Nanobody variants against the flagellar export chaperone FliS

The target is FliS from Gammaproteobacteria: MRRAIKMYNHMNAQTQLTDASPHKVIQLLMAGAIDRLIKVSAMMENGSGNYHDTLANAIDIILALNSALDMEKGGEISENLNALYDYMQLQLVQANIEKDHKKVDEVVELIKTIKDGWDQISDQV

The starting nanobody, numbered sequentially like the target: QLQLVESGGGLVQAGGSMRLSCAASRNIRAYVVGWHRQAPGKQRELVAKILPEKTKYADSVKGRFTISRDNTKNTVYLQMNSLKVEDTAVYYCAAKGVISGVLYWGQGTQVTVSS

A model of the two together, with the target as the first chain:
């Protein structure tokens, strides 16, 4: 969790919520990764702009999300999420090698699906 | 909203083989996908499920049935070999997000095994 908060604060220096819940921090990280990858996919598809810094930042966010899992410890849910985040990182690296924006779009879809589930936990508490 | 469409059911002789398909409207990597079955007069039971890194089977089908997926087609398969009359049931595809507790169900496909 401390790594996720640190990543969030780094991304949003002057707009950050200093007392944001761990649940909210994860929501904001997921949203930040989605926003960045949508931009990367568009630039990759158009063959325009330099997306590499934006892609690297999105990968760092996914790494932070994966690190937050290890701190929380869990059974099947944590194992499944760890496998998904590992897959996402591999797909993004391959997308850049091949210039294949569809692999980036797949990762966006996966993060959105995870975020939908994460948001539902907040509504129940 | 996730939609699941089963296909591949029908009539087969005991000892035969059949493959069921479950086509999903969204990326199946983000879901735990499984097959359930309901025989006449019985409760719906889990047959097999596929997770990102592993598969699990009911004892009654272990070694005879294989669950697999093709992520490029968003499709999960149940290969059923050495079929027995007691495998006769309506087979349902089900999916649950890796975090969410909500189950999505297909409409079911009938499998009938004749002696």
């Amino acid at each position: 969790m401390r790594r996720a908060i640190k990543m969030y604060n780094h991304m949003n220096a002057q707009t950050q919520l200093t007392d944001a819940s761990p649940h909210k921090v994860i929501q904001l990280l997921m949203a930040g990764a989605i926003d960045r990858l949508i931009k990367v996919s568009a630039m990759m598809e158009n063959g325009s702009g330099n997306y590499h810094d934006t892609l690297a930042n999105a990968i760092d966010i996914i790494l932070a999300l994966n690190s937050a899992l290890d701190m929380e410890k869990g059974g099947e849910i944590s194992e499944n999420l760890n496998a998904l985040y590992d897959y996402m990182q591999l797909q993004l690296v391959q997308a850049n090698i091949e210039k294949d924006h569809k692999k980036v779009d797949e990762v966006v879809e996966l993060i959105k699906t995870i975020k939908d589930g994460w948001d539902q936990i907040s509504d129940q508490v | 909203q996730l939609q699941l469409v089963e296909s591949g059911g029908g009539l087969v002789q005991a000892g035969g083989s059949m493959r069921l398909s479950c086509a999903a409207s969204r990326n199946i990597r983000a879901y735990v996908v499984g097959w359930h079955r309901q025989a006449p007069g019985k409760q719906r039971e889990l047959v097999a499920k596929i997770l990102p890194e592993k598969t699990k089977y009911a004892d009654s089908v272990k070694g005879r049935f294989t669950i697999s997926r093709d992520n490029t087609k968003n499709t999960v398969y149940l290969q059923m070999n050495s079929l027995k009359v007691e495998d006769t049931a309506v087979y349902y595809c089900a999916a649950k997000g890796v975090i969410s507790g909500v189950l999505y169900w297909g409409q079911g496909t009938q499998v009938t095994v004749s002696s």

All structures here are modeled, so every effect on binding is a prediction rather than a measurement.

Problem 1. The binder's L51, in CDR2, rests against target E76. What does L51→T do? Solution. The predicted effect is positive, and this mutant becomes the parent, the design on which further changes are made. T51 only grazes target E76 and N80, so no strong new contact explains the gain. A small polar side chain may simply suit this polar patch better than leucine does.

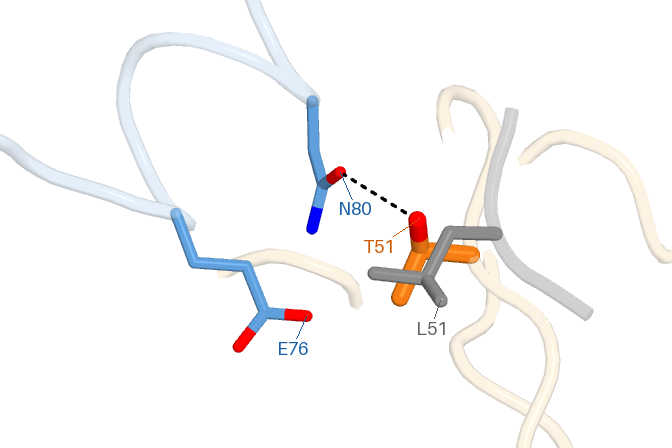
L51→T beside target E76 and N80, with the old side chain in gray, the new one in orange and target residues in blue. Throughout, dashed lines are the polar contacts of just the one model drawn; the text counts only contacts that most of the models share.

Problem 2. In CDR1, the binder's Y31 lies against target T113. How does Y31→E compare with the parent? Solution. It comes out far behind in the prediction, and Y31 stays. The mutant cannot be placed reliably on the target, so its contacts are unknown. Glutamate probably fails to replace the ring's broad packing surface, and it brings negative charge toward an already acidic site.

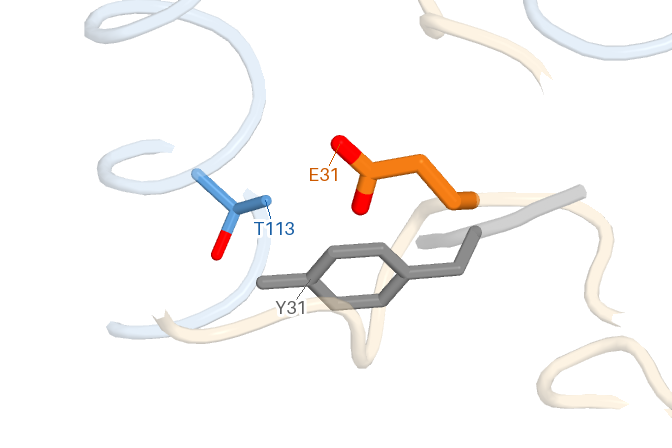
Y31→E, shown with target T113.

Problem 3. Aspartate is one carbon shorter than glutamate. What happens when Y31→D replaces the same binder ring beside target T113? Solution. This change is also computed to be strongly unfavorable and is dropped. No dependable model of the complex emerges. Since both acids fare badly, the likely cause is something they share, the missing ring or the added charge, rather than their exact length.

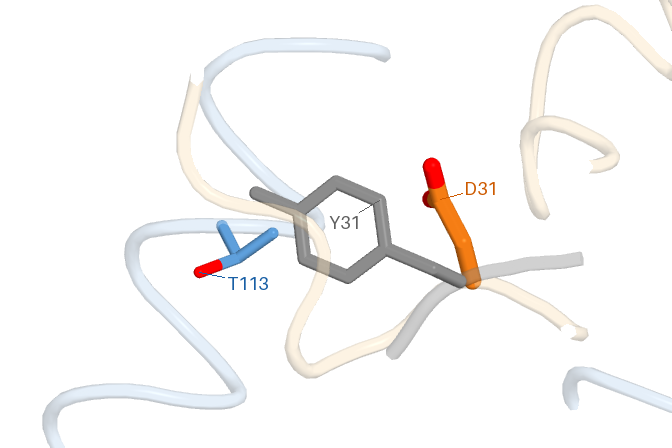
Y31→D, shown with target T113.

Problem 4. The binder's E53, in CDR2, touches target A83. Does E53→Y help or hurt? Solution. The predicted effect is negative, so the parent keeps E53. The mutant's position on the target is uncertain, leaving no contacts to interpret. One possibility is that a bulky, rigid ring is hard to accommodate this close to the target helix.

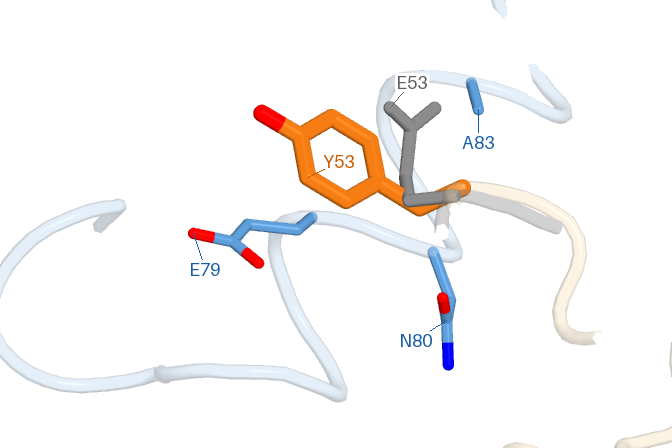
E53→Y near target E79, N80 and A83.

Problem 5. In the binder's CDR1, R29 lies against target Y87, hydrogen-bonds to it and forms a salt bridge with target E106. Its neighbor A30 touches target T113. What follows from R29→M/A30→Q? Solution. The pair falls far behind the parent in the prediction and is discarded. There is no trustworthy bound structure. Methionine cannot reproduce arginine's charge pairing, and glutamine needs more room than alanine, so either change or both could be responsible.

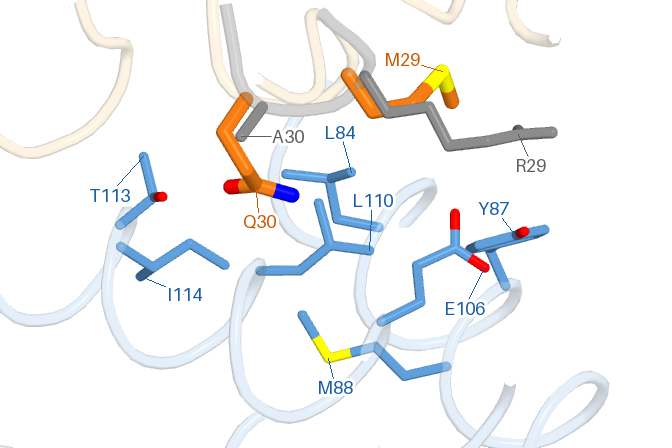
R29→M/A30→Q laid onto the parent's pose, with target residues including Y87, E106 and T113.

Problem 6. The methyl group of binder A30 sits against target T113. What is the effect of A30→R alone? Solution. It is computed to be highly unfavorable, and alanine remains. The modeling settles on no convincing arrangement of the two proteins. Although the target offers acidic residues nearby, this position probably has too little space for a long, charged side chain.

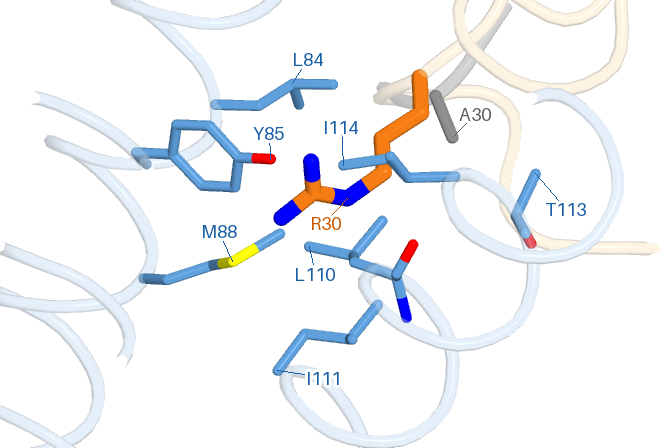
A30→R laid onto the parent's pose, with target residues including L84, M88, L110 and T113.

Problem 7. The binder's N27, in CDR1, hydrogen-bonds to target E106, makes a backbone hydrogen bond with target E109 and touches target L110. Binder A30 still meets target T113. How does N27→T/A30→D fare? Solution. The predicted effect is strongly negative, and neither change is kept. The new contacts cannot be assigned with confidence. Threonine may disturb the hydrogen bonding, while aspartate may bury a charge in a tight spot; this mutant does not separate the two.

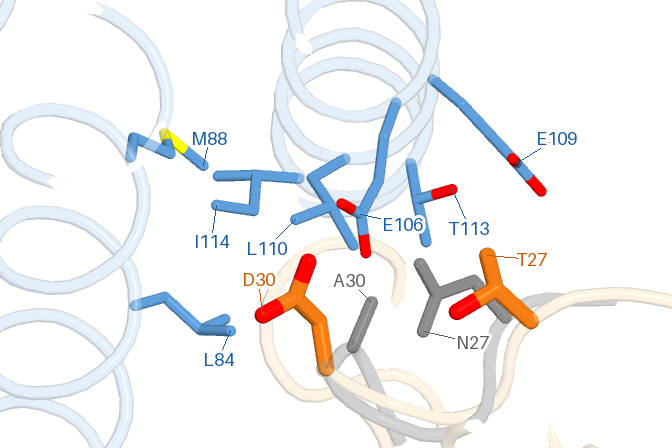
N27→T/A30→D laid onto the parent's pose, with target residues including E106, E109, L110 and T113.

Problem 8. In CDR3, the binder's I99 contacts target L81, G117, W118 and I121. What does switching to its isomer, I99→L, do? Solution. The mutant comes out ahead in the prediction and becomes the parent. L99 retains target G117 and W118, reaches target I114, and gives up target L81 and I121 in this model. With size and hydrophobicity essentially unchanged, the gain likely reflects shape: leucine branches farther from the backbone and may settle more easily between the helices.

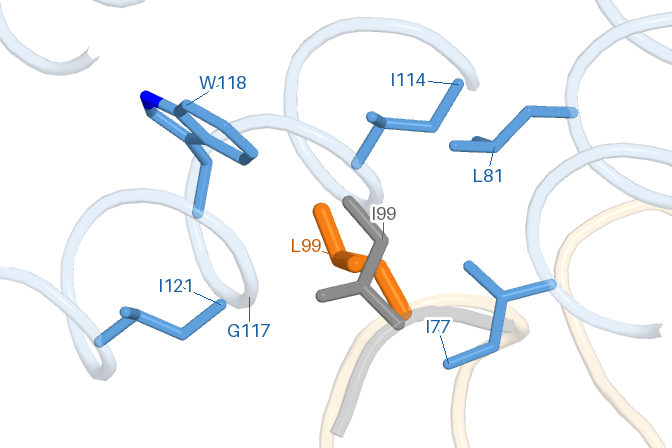
I99→L among target I77, L81, I114, G117, W118 and I121.

Problem 9. Binder A30 touches target T113, and binder L99 now rests on target I114, G117 and W118. What is expected of A30→S/L99→I? Solution. The combination is computed to be very unfavorable, and the parent stands. No reliable binding geometry is found. Restoring isoleucine undoes the preceding change and presumably accounts for some of the loss. Serine's hydroxyl may add a penalty in nonpolar surroundings, but that change is not tested alone.

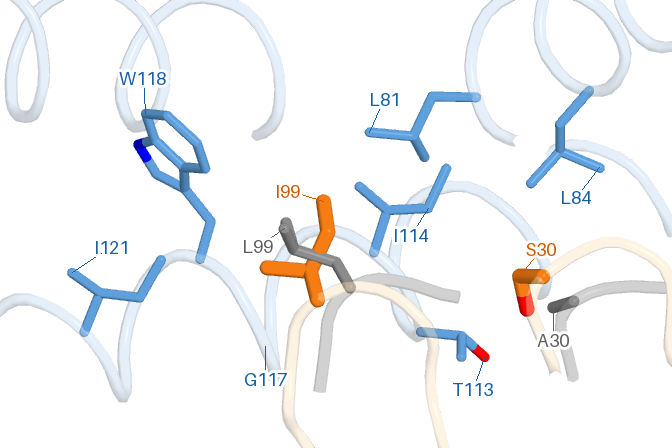
A30→S/L99→I with target residues including L84, T113, I114, G117 and W118.

Problem 10. Binder R29 engages target Y87 and E106, while V98 in the binder's CDR3 touches target N80. Where does R29→K/V98→I rank? Solution. It comes out behind in the prediction and is not carried forward. K29 preserves the packing and hydrogen bond with target Y87 and the salt bridge with target E106, while I98 touches target L81 as well as N80. These contacts do not explain the loss, and neither change can be singled out.

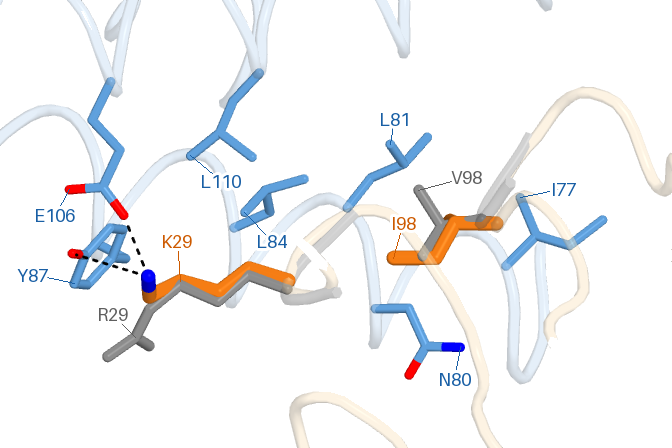
R29→K/V98→I with target residues including N80, L81, Y87 and E106.

Problem 11. In the parent, binder E53 lies against target E79 and A83, and binder V98 against target N80. What does E53→T/V98→P bring? Solution. The predicted effect is large and positive, and both changes enter the parent. T53 hydrogen-bonds to target N80, and P98 nestles against target L81, L84 and I114. Elsewhere, binder A30 and P52 gain contact with target L84, and target L110 now meets binder R29 instead of N27. Threonine may relieve repulsion from target E79, while proline may stiffen CDR3 and cover a hydrophobic patch. Their separate shares are unknown.

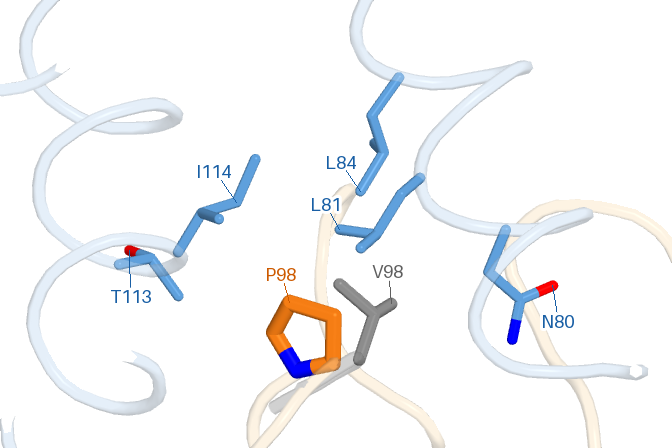
V98→P with target N80, L81, L84, T113 and I114.

Problem 12. In the new parent, binder L99 contacts target L81, G117 and W118. How does the similarly sized replacement L99→N perform? Solution. It lands far behind in the prediction, so leucine is retained. The complex is too uncertain to show new contacts. A polar amide would probably give up water here without finding good hydrogen-bond partners, which suggests that this position needs hydrophobicity as well as shape.

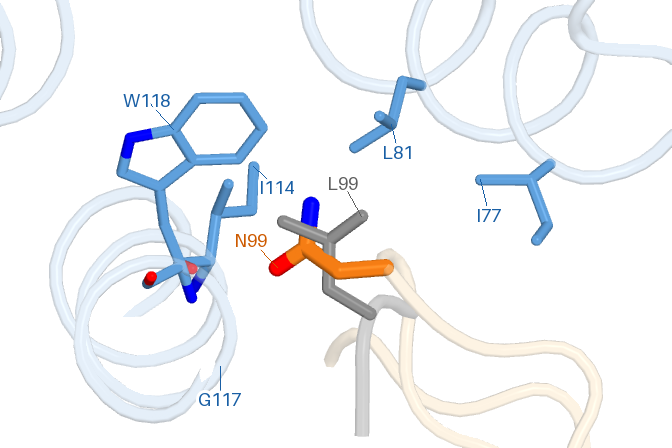
L99→N among target I77, L81, I114, G117 and W118.

Problem 13. Binder A30 now touches both target L84 and T113. What results from A30→N? Solution. The change is computed to be strongly unfavorable and is set aside, with no credible placement of the binder. Asparagine is neutral and much smaller than arginine, yet it too fares badly on its own. Every replacement tried here is larger and more polar than alanine, consistent with a snug, nonpolar space.

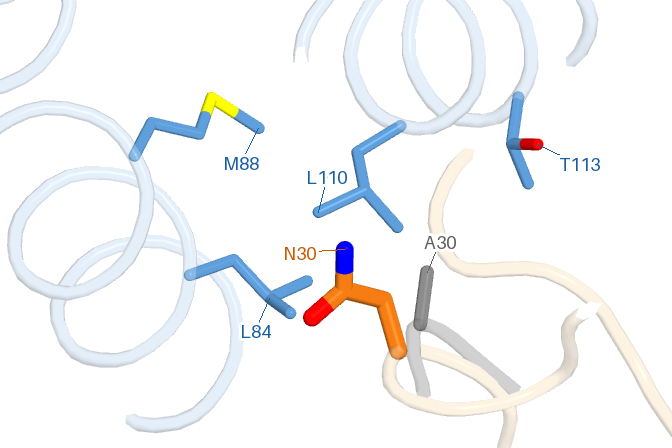
A30→N laid onto the parent's pose, with target L84, M88, L110 and T113.

Problem 14. Binder R29 lies along target Y87 and L110, with a hydrogen bond to that tyrosine and a salt bridge to target E106. What does R29→N do? Solution. The predicted effect is sharply negative, and arginine stays. How this mutant would sit on the target is unresolved. Asparagine can form hydrogen bonds, but it has no charge and is probably too short to span the same partners.

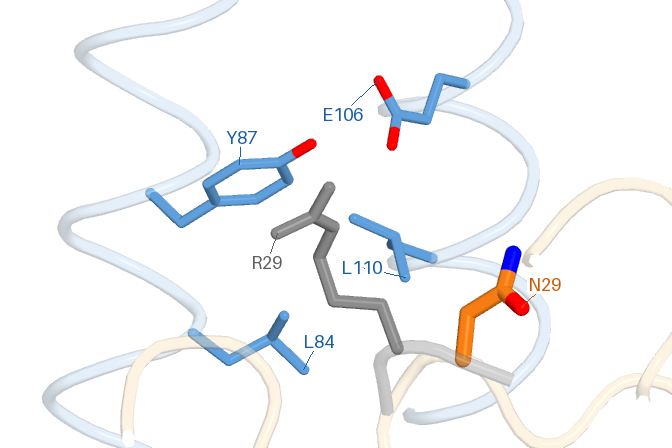
R29→N with target L84, Y87, E106 and L110.

Problem 15. The same binder arginine has nonpolar contacts with target Y87 and L110 and polar ones with target Y87 and E106. How does R29→I compare? Solution. It comes out far behind in the prediction, leaving the parent unchanged. I29 still touches target Y87 and L110, but the hydrogen bond and salt bridge are gone. Packing alone therefore seems insufficient at this position.

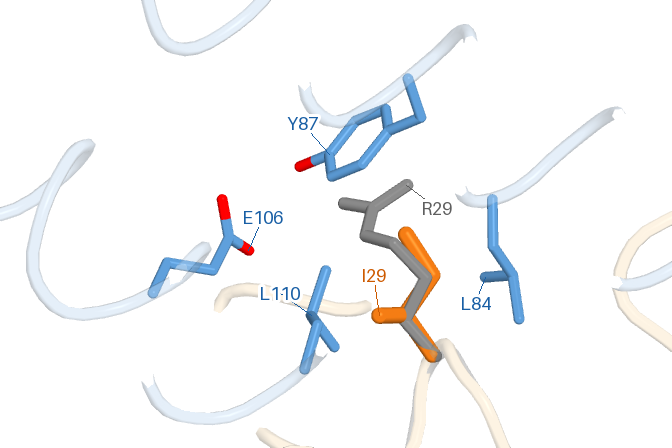
R29→I with target L84, Y87, E106 and L110.

Problem 16. Binder T51 now hydrogen-bonds to target N80, and binder P98 sits against target L81, L84 and I114. What is the outcome of T51→Q/P98→D? Solution. The pair is computed to be highly unfavorable and is rejected. Its contacts cannot be modeled with confidence. Aspartate would put a charge on a hydrophobic patch, and glutamine may be too long to keep threonine's hydrogen bond. Either could contribute.

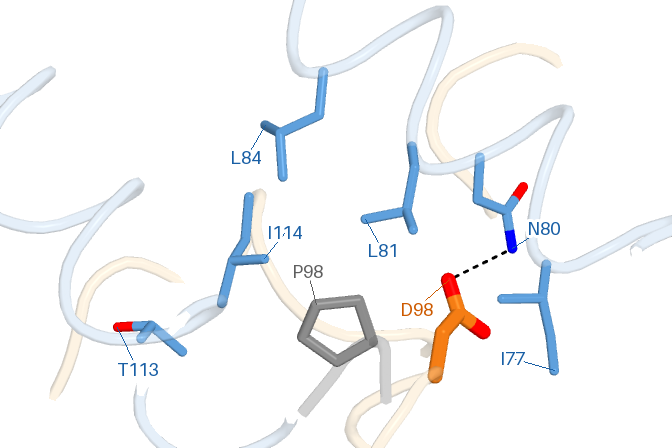
P98→D with target residues including N80, L81, L84 and I114.

Problem 17. In the binder's CDR1, R26 makes only glancing contact with target E109, and Y31 rests on target T113. What does R26→S/Y31→W do? Solution. The predicted effect is strongly negative, so the parent is kept. No well-defined complex is obtained. Tryptophan may be too bulky for the tyrosine's place, or losing arginine may weaken attraction to the acidic surface; the paired changes leave this open.

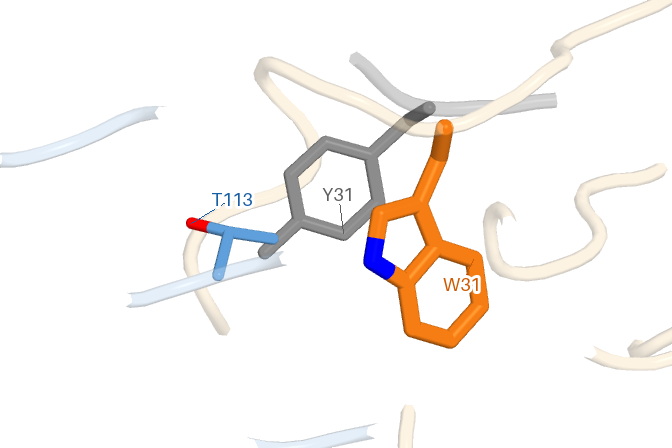
Y31→W, shown with target T113.

The best design overall is mutant 11, which carries L51→T/E53→T/V98→P/I99→L and comes out far ahead of the start in the prediction, with a confidently modeled interface. Its sequence is: QLQLVESGGGLVQAGGSMRLSCAASRNIRAYVVGWHRQAPGKQRELVAKITPTKTKYADSVKGRFTISRDNTKNTVYLQMNSLKVEDTAVYYCAAKGPLSGVLYWGQGTQVTVSS

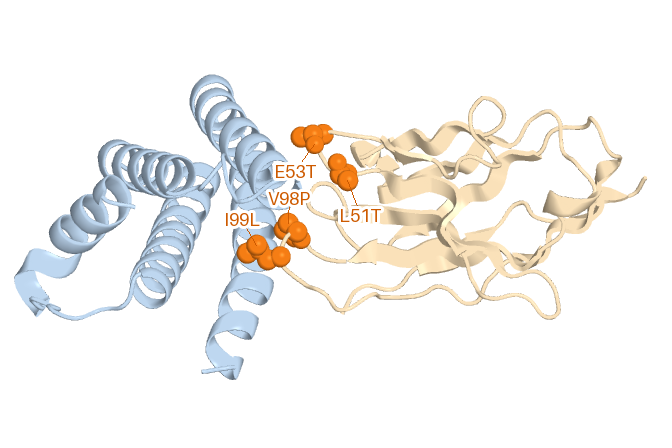
The whole final complex, with the target in pale blue, the binder in pale orange and side chains that differ from the start as orange spheres.

On this helical face of FliS, the predictions favor a binder that covers a hydrophobic center and pairs with the polar, largely acidic residues around it. In CDR3, that means P98 against target L81, L84 and I114, and L99 against target L81, G117 and W118. In CDR2, it means small polar side chains, T51 and T53, hydrogen-bonding to target N80, although the support for binder T53 and P98 comes from introducing them together. Binder P52 touches target N80 and L84, and binder K49 and K54 form salt bridges with target E76 and E79, respectively; none of these three is varied.

In CDR1, the predictions favor R29, which combines packing on target Y87 and L110 with a hydrogen bond to that tyrosine and a salt bridge to target E106. They also favor the small A30 against target L84 and T113, and the ring of Y31 on target T113. Binder N27 adds hydrogen bonds to target E106 and E109, though its role is not isolated. The computed results argue most directly against neutral replacements at binder position 29, larger polar residues at 30, acids at 31, tyrosine at 53 and a polar amide at 99. An acid at binder position 98 also looks risky, on the weaker evidence of a paired change.